User: A glutamate on a helix of the Bacteroidales ribonuclease VapC lies between a nanobody's leucine and tyrosine. How does editing the nanobody affect this interface?

Target: MRNKYLLDTNICIELLHGRYHISDKIEEIGIERCVLSEITIAELYYGAYNANLQKHFREINTLERLFEIVPVFNALSLFGKNKAILRRQGLLIDNFDLLIGSTAVAHNCVLVTDNVKHLSRIPDIEIENWISR

Starting nanobody: QVQLVESGGGLVQAGGSLRLSCAASGSTSGLLVAGWYRQAPGKERELVAAIGIFGSTKYADSVKGRFTISRDNAKNTVYLQMNSLKPEDTAVYYCNFDTSLSVRYIGGGDSYWGKGTPVTVSS

Structure prediction before any mutation:
């Protein structure tokens, strides 16, 4: 059974900048198998309002049209559990990263991220890194 | 379902410039990569330039530095600015919109084609 791929915020930014062949990879997999988190959309809107350029709002609207946006709500219990586990281990990570990663686990997605070191701390996570330097 | 309206072709002296335009209308939400192909008499149609929905570009080697592709996503329109034109650029130019996401894969999805606009470059 083939899982869907949840693209983290940095991967989406690289897609928007046309870097690292992200669009090629999405084409090969199929757009319908790639999903975004609500948290990524929130982060992109922050960037768009901070830059105040209309092109960035159009880019976000395009992403919302192209990709399924998966909800964070059904990952909130898992987020709380994972945060408590990581706190006890002294391995806490950024809350938005943890929300995105917990969303990937809750939706049975492979998380696509360049931040393999930190996100690999999340229990039961599957990770791919599409950035080759 | 999808209608393409091309403009901007014609006759021009060598060294001159032309700007081609192509607007897509109808069921356009799945059209992601856009581009221009050309076909000279007796030759196969060849890709000239392609541009993705997020602005990445691809050019044929023969036109790099002389031609610039751009797009206005709000208007579903693709443009080809052709500078320093040579007699070898003489061809019918075809607008293309495609459902592929990547410029590398233009032509791999469902393609839509304009009727073609002739460009003649005289010595």
């Amino acid at each position: 059974m083939r899982n869907k791929y949840l693209l983290d915020t940095n991967i989406c930014i690289e897609l928007l900048h046309g870097r690292y062949h992200i669009s090629d990879k999405i084409e090969e997999i199929g757009i319908e198998r790639c999903v975004l988190s609500e948290i990524t959309i929130a982060e992109l809107y922050y960037g768009a309002y901070n830059a105040n350029l209309q092109k960035h709002f159009r880019e976000i609207n395009t992403l919302e049209r192209l990709f399924e946006i998966v909800p964070v709500f059904n990952a909130l219990s898992l987020f709380g559990k994972n945060k408590a586990i990581l706190r006890r281990q002294g391995l806490l990570i950024d809350n938005f990263d943890l929300l995105i990663g917990s969303t990937a686990v809750a939706h049975n997605c492979v998380l696509v991220t360049d931040n393999v070191k930190h996100l690999s701390r999340i229990p039961d996570i599957e990770i791919e890194n599409w950035i080759s330097r | 379902q999808v209608q393409l309206v091309e403009s901007g072709g014609g006759l021009v002296q060598a060294g001159g410039s032309l700007r081609l335009s192509c607007a897509a209308s109808g069921s356009t939400s799945g059209l992601l990569v856009a581009g221009w192909y050309r076909q000279a008499p007796g030759k196969e149609r060849e890709l000239v330039a392609a541009i993705g929905i997020f602005g990445s570009t691809k050019y044929a080697d023969s036109v790099k530095g002389r031609f610039t592709i751009s797009r206005d996503n709000a208007k579903n329109t693709v443009y080809l600015q052709m500078n320093s034109l040579k007699p070898e650029d003489t061809a019918v130019y075809y607008c293309n919109f495609d459902t592929s996401l990547s410029v590398r894969y233009i032509g791999g999805g469902d393609s839509y084609w304009g009727k073609g606009t002739p460009v003649t470059v005289s010595s």

Advisor: That is the target's E27, in a site of acidic and hydrophobic helical surfaces. Every structure and binding effect here is predicted from computer models, not measured. Numbering is sequential along each chain; replaced residues are the nanobody's, and their partners are the target's. Each variant faces the incumbent, the best design so far.

User: Take V to P at position 103, a CDR3 residue with no lasting target contact. Is the predicted binder stronger or weaker?

Advisor: Stronger, by prediction, so it becomes the incumbent. Proline makes no lasting contact either, and the nanobody's Y105 stops resting against E28. Contacts don't explain the gain; proline may stiffen the loop.

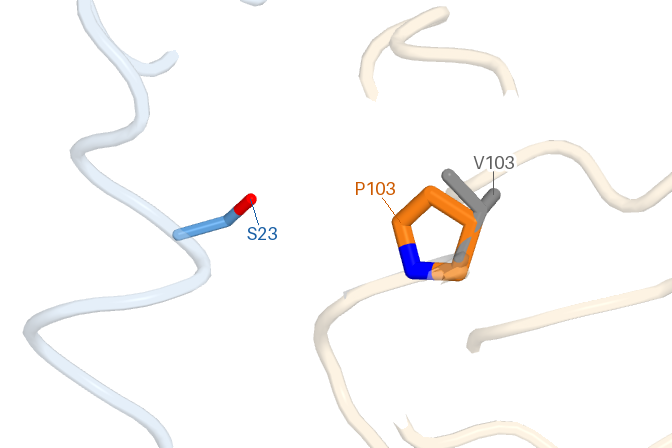
V to P at position 103 near S23, with the old side chain gray, the new orange and the target blue. Each close-up shows one of several predicted models, with close polar atoms joined by dashes; the discussion ignores those that don't recur across predictions.

User: Next come S to L at position 56 in CDR2, and S to Y at positions 100 and 102 in CDR3. S56 grazes G18 and S23, S100 grazes E27, and S102 touches S23 and hydrogen-bonds to D24 and E27. Would this raise or lower predicted binding?

Advisor: Lower it sharply, most likely. No reliable pose emerges. Three larger side chains may crowd the helix, though none is tested alone.

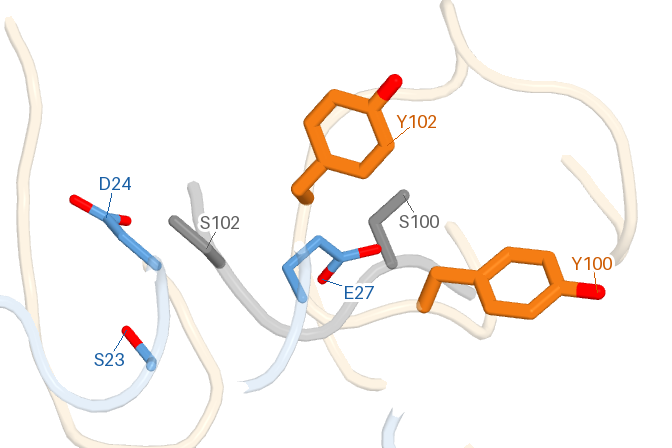
S to Y at positions 100 and 102, overlaid on the earlier pose beside S23, D24 and E27.

User: What about S to F at position 29 in CDR1 and R to S at position 104 in CDR3? S29's backbone hydrogen-bonds to R65; R104 hydrogen-bonds to H21 and salt-bridges D24. Is this modelled as stronger?

Advisor: No, as far weaker, with its placement uncertain. Losing the charge pair or adding the bulky ring could be responsible.

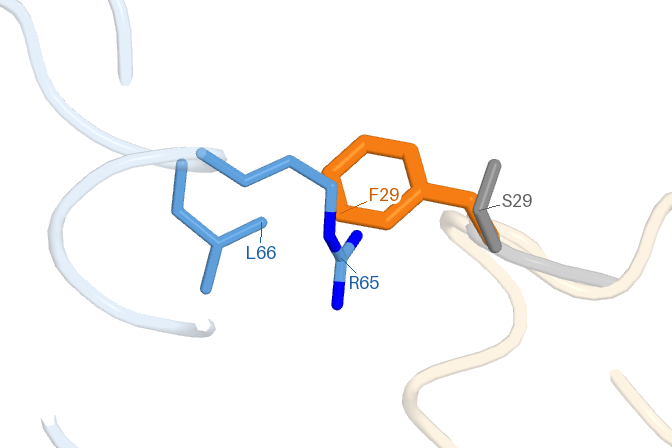
S to F at position 29, overlaid on the earlier pose near R65 and L66.

User: Consider S to N at position 56, D to S at position 98 and S to R at position 100. S56 brushes G18 and S23, S100 brushes E27, and D98 holds no contact. A predicted gain or loss?

Advisor: A gain, and all three carry forward. N56 rests on G18 and hydrogen-bonds to S23, R100 salt-bridges E27, and S98 stays unengaged. The nanobody's F54 loses L66, and Y105 its hydrogen bond to E28. Longer reach and a more positive loop plausibly suit this acidic helix, but the credit cannot be divided.

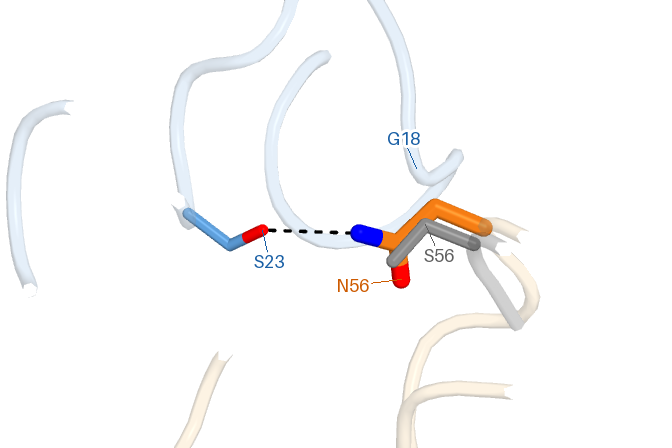
S to N at position 56 beside G18 and S23.

User: Now N to G at position 56 and Y to D at position 105. N56 meets G18 and S23, and Y105 leans on E27. Can this out-bind the incumbent in the model?

Advisor: No, it falls far short, although F54 regains L66. G56 only skims G18, and D105 puts negative charge near E27. Repulsion and the lost hydrogen bond probably both contribute.

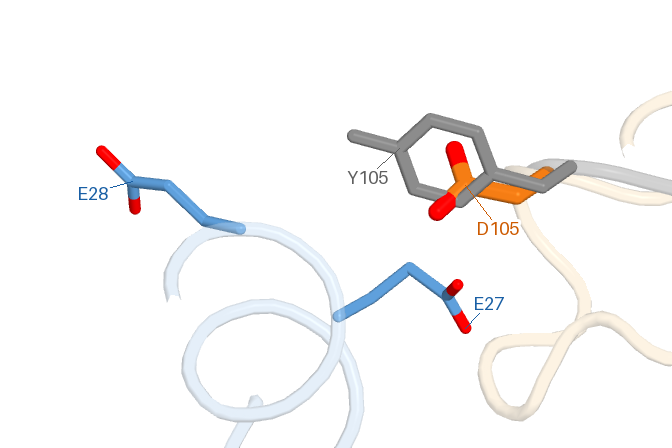
Y to D at position 105 beside E27 and E28.

User: L101 in CDR3 nestles against S23, I26 and E27, with a backbone hydrogen bond to E27. Does L to I at position 101 weaken or strengthen the predicted grip?

Advisor: It weakens it greatly, leaving no dependable pose. Isoleucine matches leucine's size but branches nearer the backbone, so shape probably matters here.

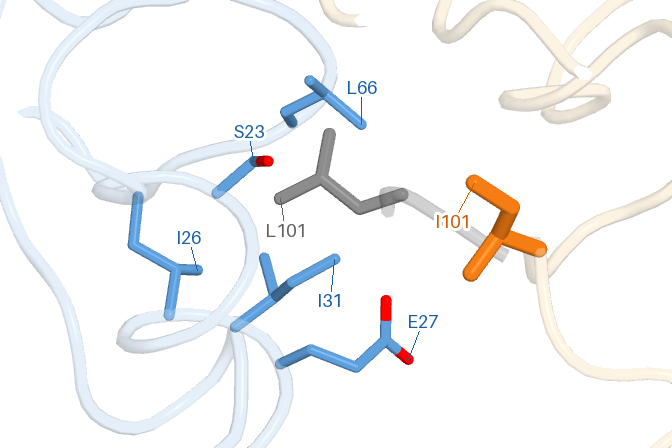
L to I at position 101, overlaid on the earlier pose near S23, I26 and E27.

User: F54 in CDR2 lies against L15, L16 and T62. Which describes F to L at position 54, a stronger or weaker predicted binder?

Advisor: A much weaker one, with no settled placement. Leucine remains hydrophobic but presumably covers this patch less well than a flat ring.

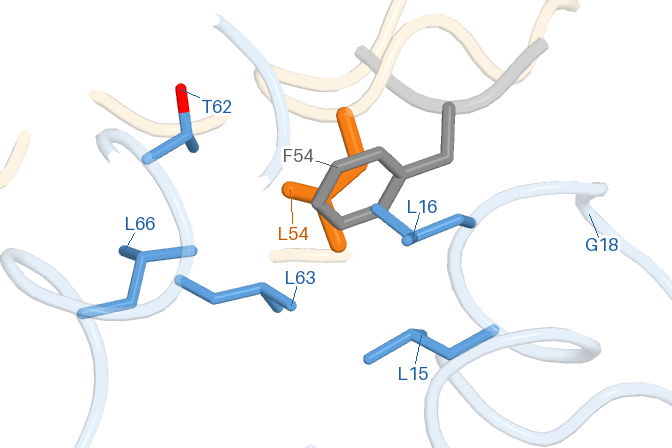
F to L at position 54 near L15, L16 and T62.

User: Take L to V at position 101, S to G at position 102 and Y to I at position 105. All three original residues touch E27; L101 also meets S23 and I26, and S102 meets S23 and D24. Should predicted binding rise or fall?

Advisor: Fall steeply, and the pose is unresolved. Valine branches early like isoleucine, and glycine lacks serine's hydroxyl, but the cause is not isolated.

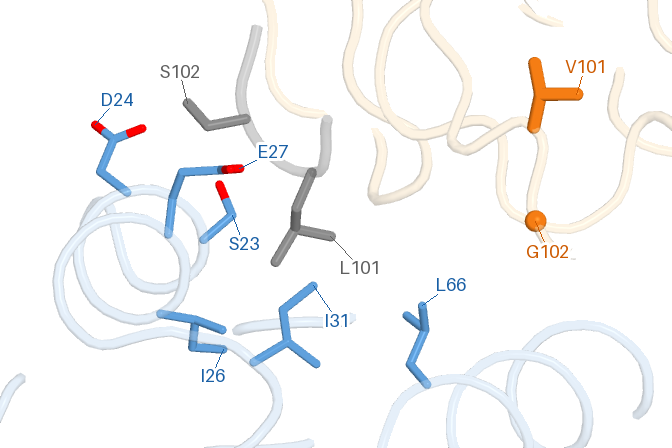
L to V at position 101 and S to G at position 102, overlaid on the earlier pose near S23, D24, I26 and E27.

User: Suppose S to G at position 102 joins R to S at position 104 and Y to H at position 105. S102 and R104 bond to D24, while S102 and Y105 contact E27. Is this computed to be stronger?

Advisor: No, far weaker, without a trustworthy pose. Removing both side chains that engage D24 is a plausible reason.

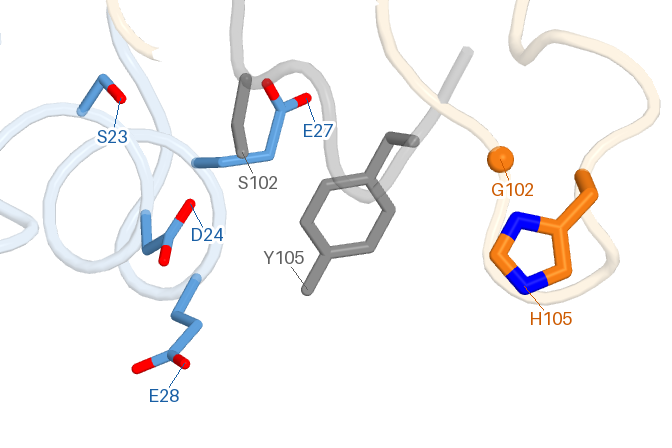
S to G at position 102 and Y to H at position 105, overlaid on the earlier pose near D24, E27 and E28.

User: In CDR1, S29 now just skims R65, and L32 rests on L66. Are S to G at position 29 and L to S at position 32 an expected gain or loss?

Advisor: A large loss, with no clear pose. Serine may be too small and polar for L66, or glycine may loosen the loop.

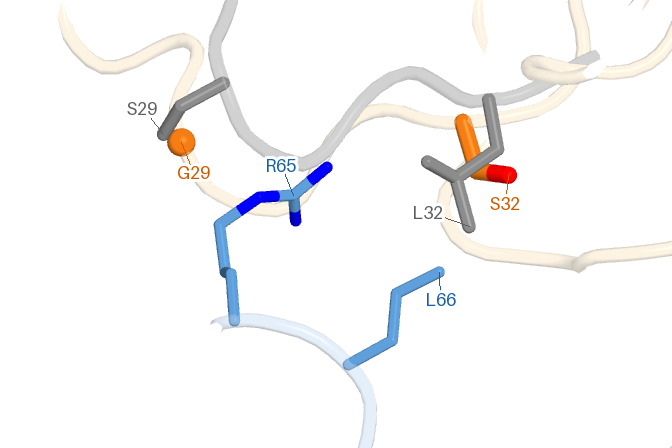
S to G at position 29 and L to S at position 32 near R65 and L66.

User: Try I to S at position 53 and S to M at position 102. I53 grazes T62, and S102 hydrogen-bonds to D24 and E27. Can this beat the incumbent's predicted binding?

Advisor: No, it trails far behind and is not reliably placed. Methionine offers D24 no hydroxyl, though serine at 53 could also unsettle CDR2.

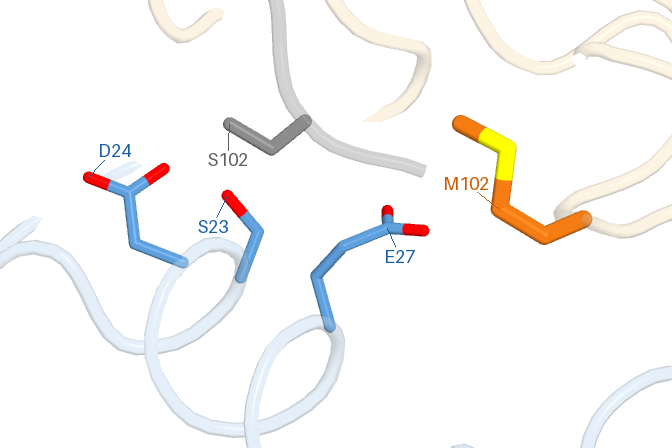
S to M at position 102, overlaid on the earlier pose beside S23, D24 and E27.

User: Next are S to N at position 29, F to P at position 54 and S to T at position 102. S29 brushes R65, F54 covers L15, L16 and T62, and S102 meets S23, D24 and E27. Does the modelled grip tighten or loosen?

Advisor: It loosens greatly, and the pose is uncertain. Losing the ring is a likely contributor, so threonine cannot be judged separately.

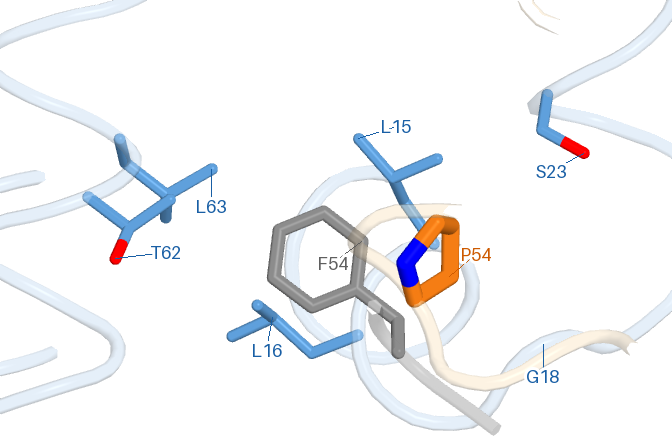
F to P at position 54 near L15, L16 and T62.

User: Consider R to G at position 100, S to V at position 102 and R to Y at position 104. R100 salt-bridges E27, R104 salt-bridges D24, and S102 hydrogen-bonds to both. A stronger or weaker predicted binder?

Advisor: Far weaker, with no convincing placement. The loop probably suffers from losing two positive charges and a hydroxyl facing the acidic helix.

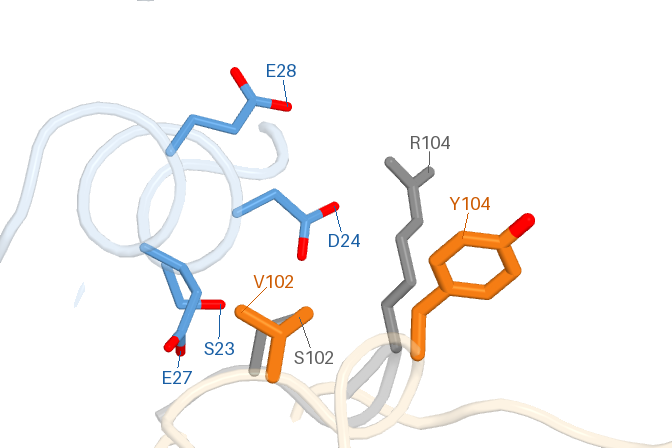
S to V at position 102 and R to Y at position 104, overlaid on the earlier pose near D24 and E27.

User: Neither T99 nor S111 in CDR3 keeps a target contact. Would T to N at position 99 and S to N at position 111 raise or lower predicted binding?

Advisor: Raise it, most likely, making this the incumbent. Neither asparagine engages the target steadily, but the nanobody's S102 now also nestles against E27. Any effect is presumably indirect, through loop shape.

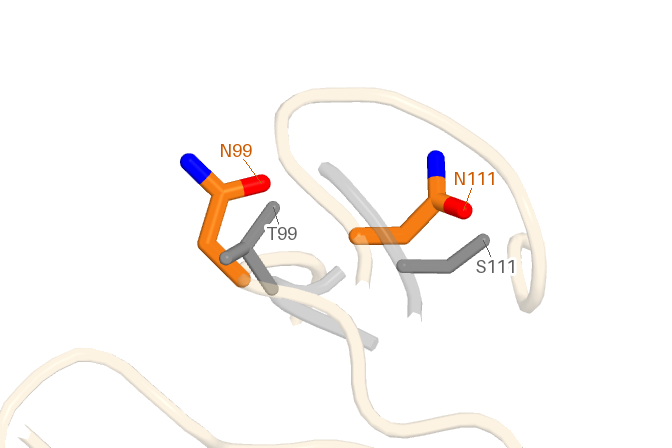
T to N at position 99 and S to N at position 111, with no target residue near enough to draw.

User: In this incumbent, F54 touches L15, L16, T62 and L63. Is F to L at position 54 predicted to bind more strongly here?

Advisor: No, far more weakly, again without a dependable pose. The patch seems to need the broader ring in both backgrounds.

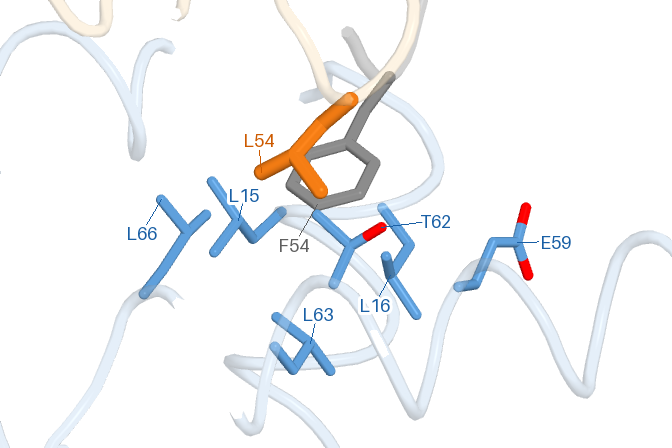
F to L at position 54 near L15, L16, T62 and L63.

User: Which design comes out best, and what does this target want?

Advisor: The best carries N56, S98, N99, R100, P103 and N111. Its interface is confidently modelled, and it is predicted to bind far better than the start.

Final nanobody: QVQLVESGGGLVQAGGSLRLSCAASGSTSGLLVAGWYRQAPGKERELVAAIGIFGNTKYADSVKGRFTISRDNAKNTVYLQMNSLKPEDTAVYYCNFSNRLSPRYIGGGDNYWGKGTPVTVSS

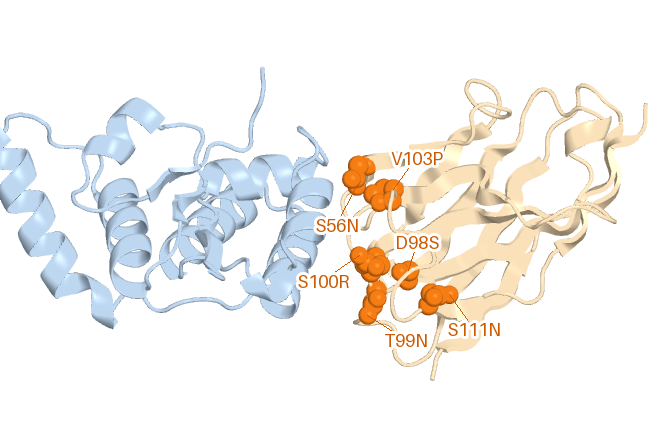
The final complex, with the target pale blue, the nanobody pale orange and the changed side chains as orange spheres.

The predictions favor two hydrophobic anchors on the nanobody: an aromatic F54 over the target's L15, L16, T62 and L63, and L101 against S23, I26 and E27. Even conservative single replacements fare badly at both.

Around them, the predictions favor positive R100 and R104 facing E27 and D24, a small hydroxyl-bearing S102 bonding to D24, polar N56 reaching S23, Y105 against E27 and hydrophobic L32 on L66. These preferences are less certain because they come from combined replacements. Away from the contacts, P103 and the N99 and N111 pair appear to help indirectly. The changes to avoid are shrinking the ring at 54, early branching at 101 and, more tentatively, bulk at 102, stripping the arginines or placing negative charge beside E27.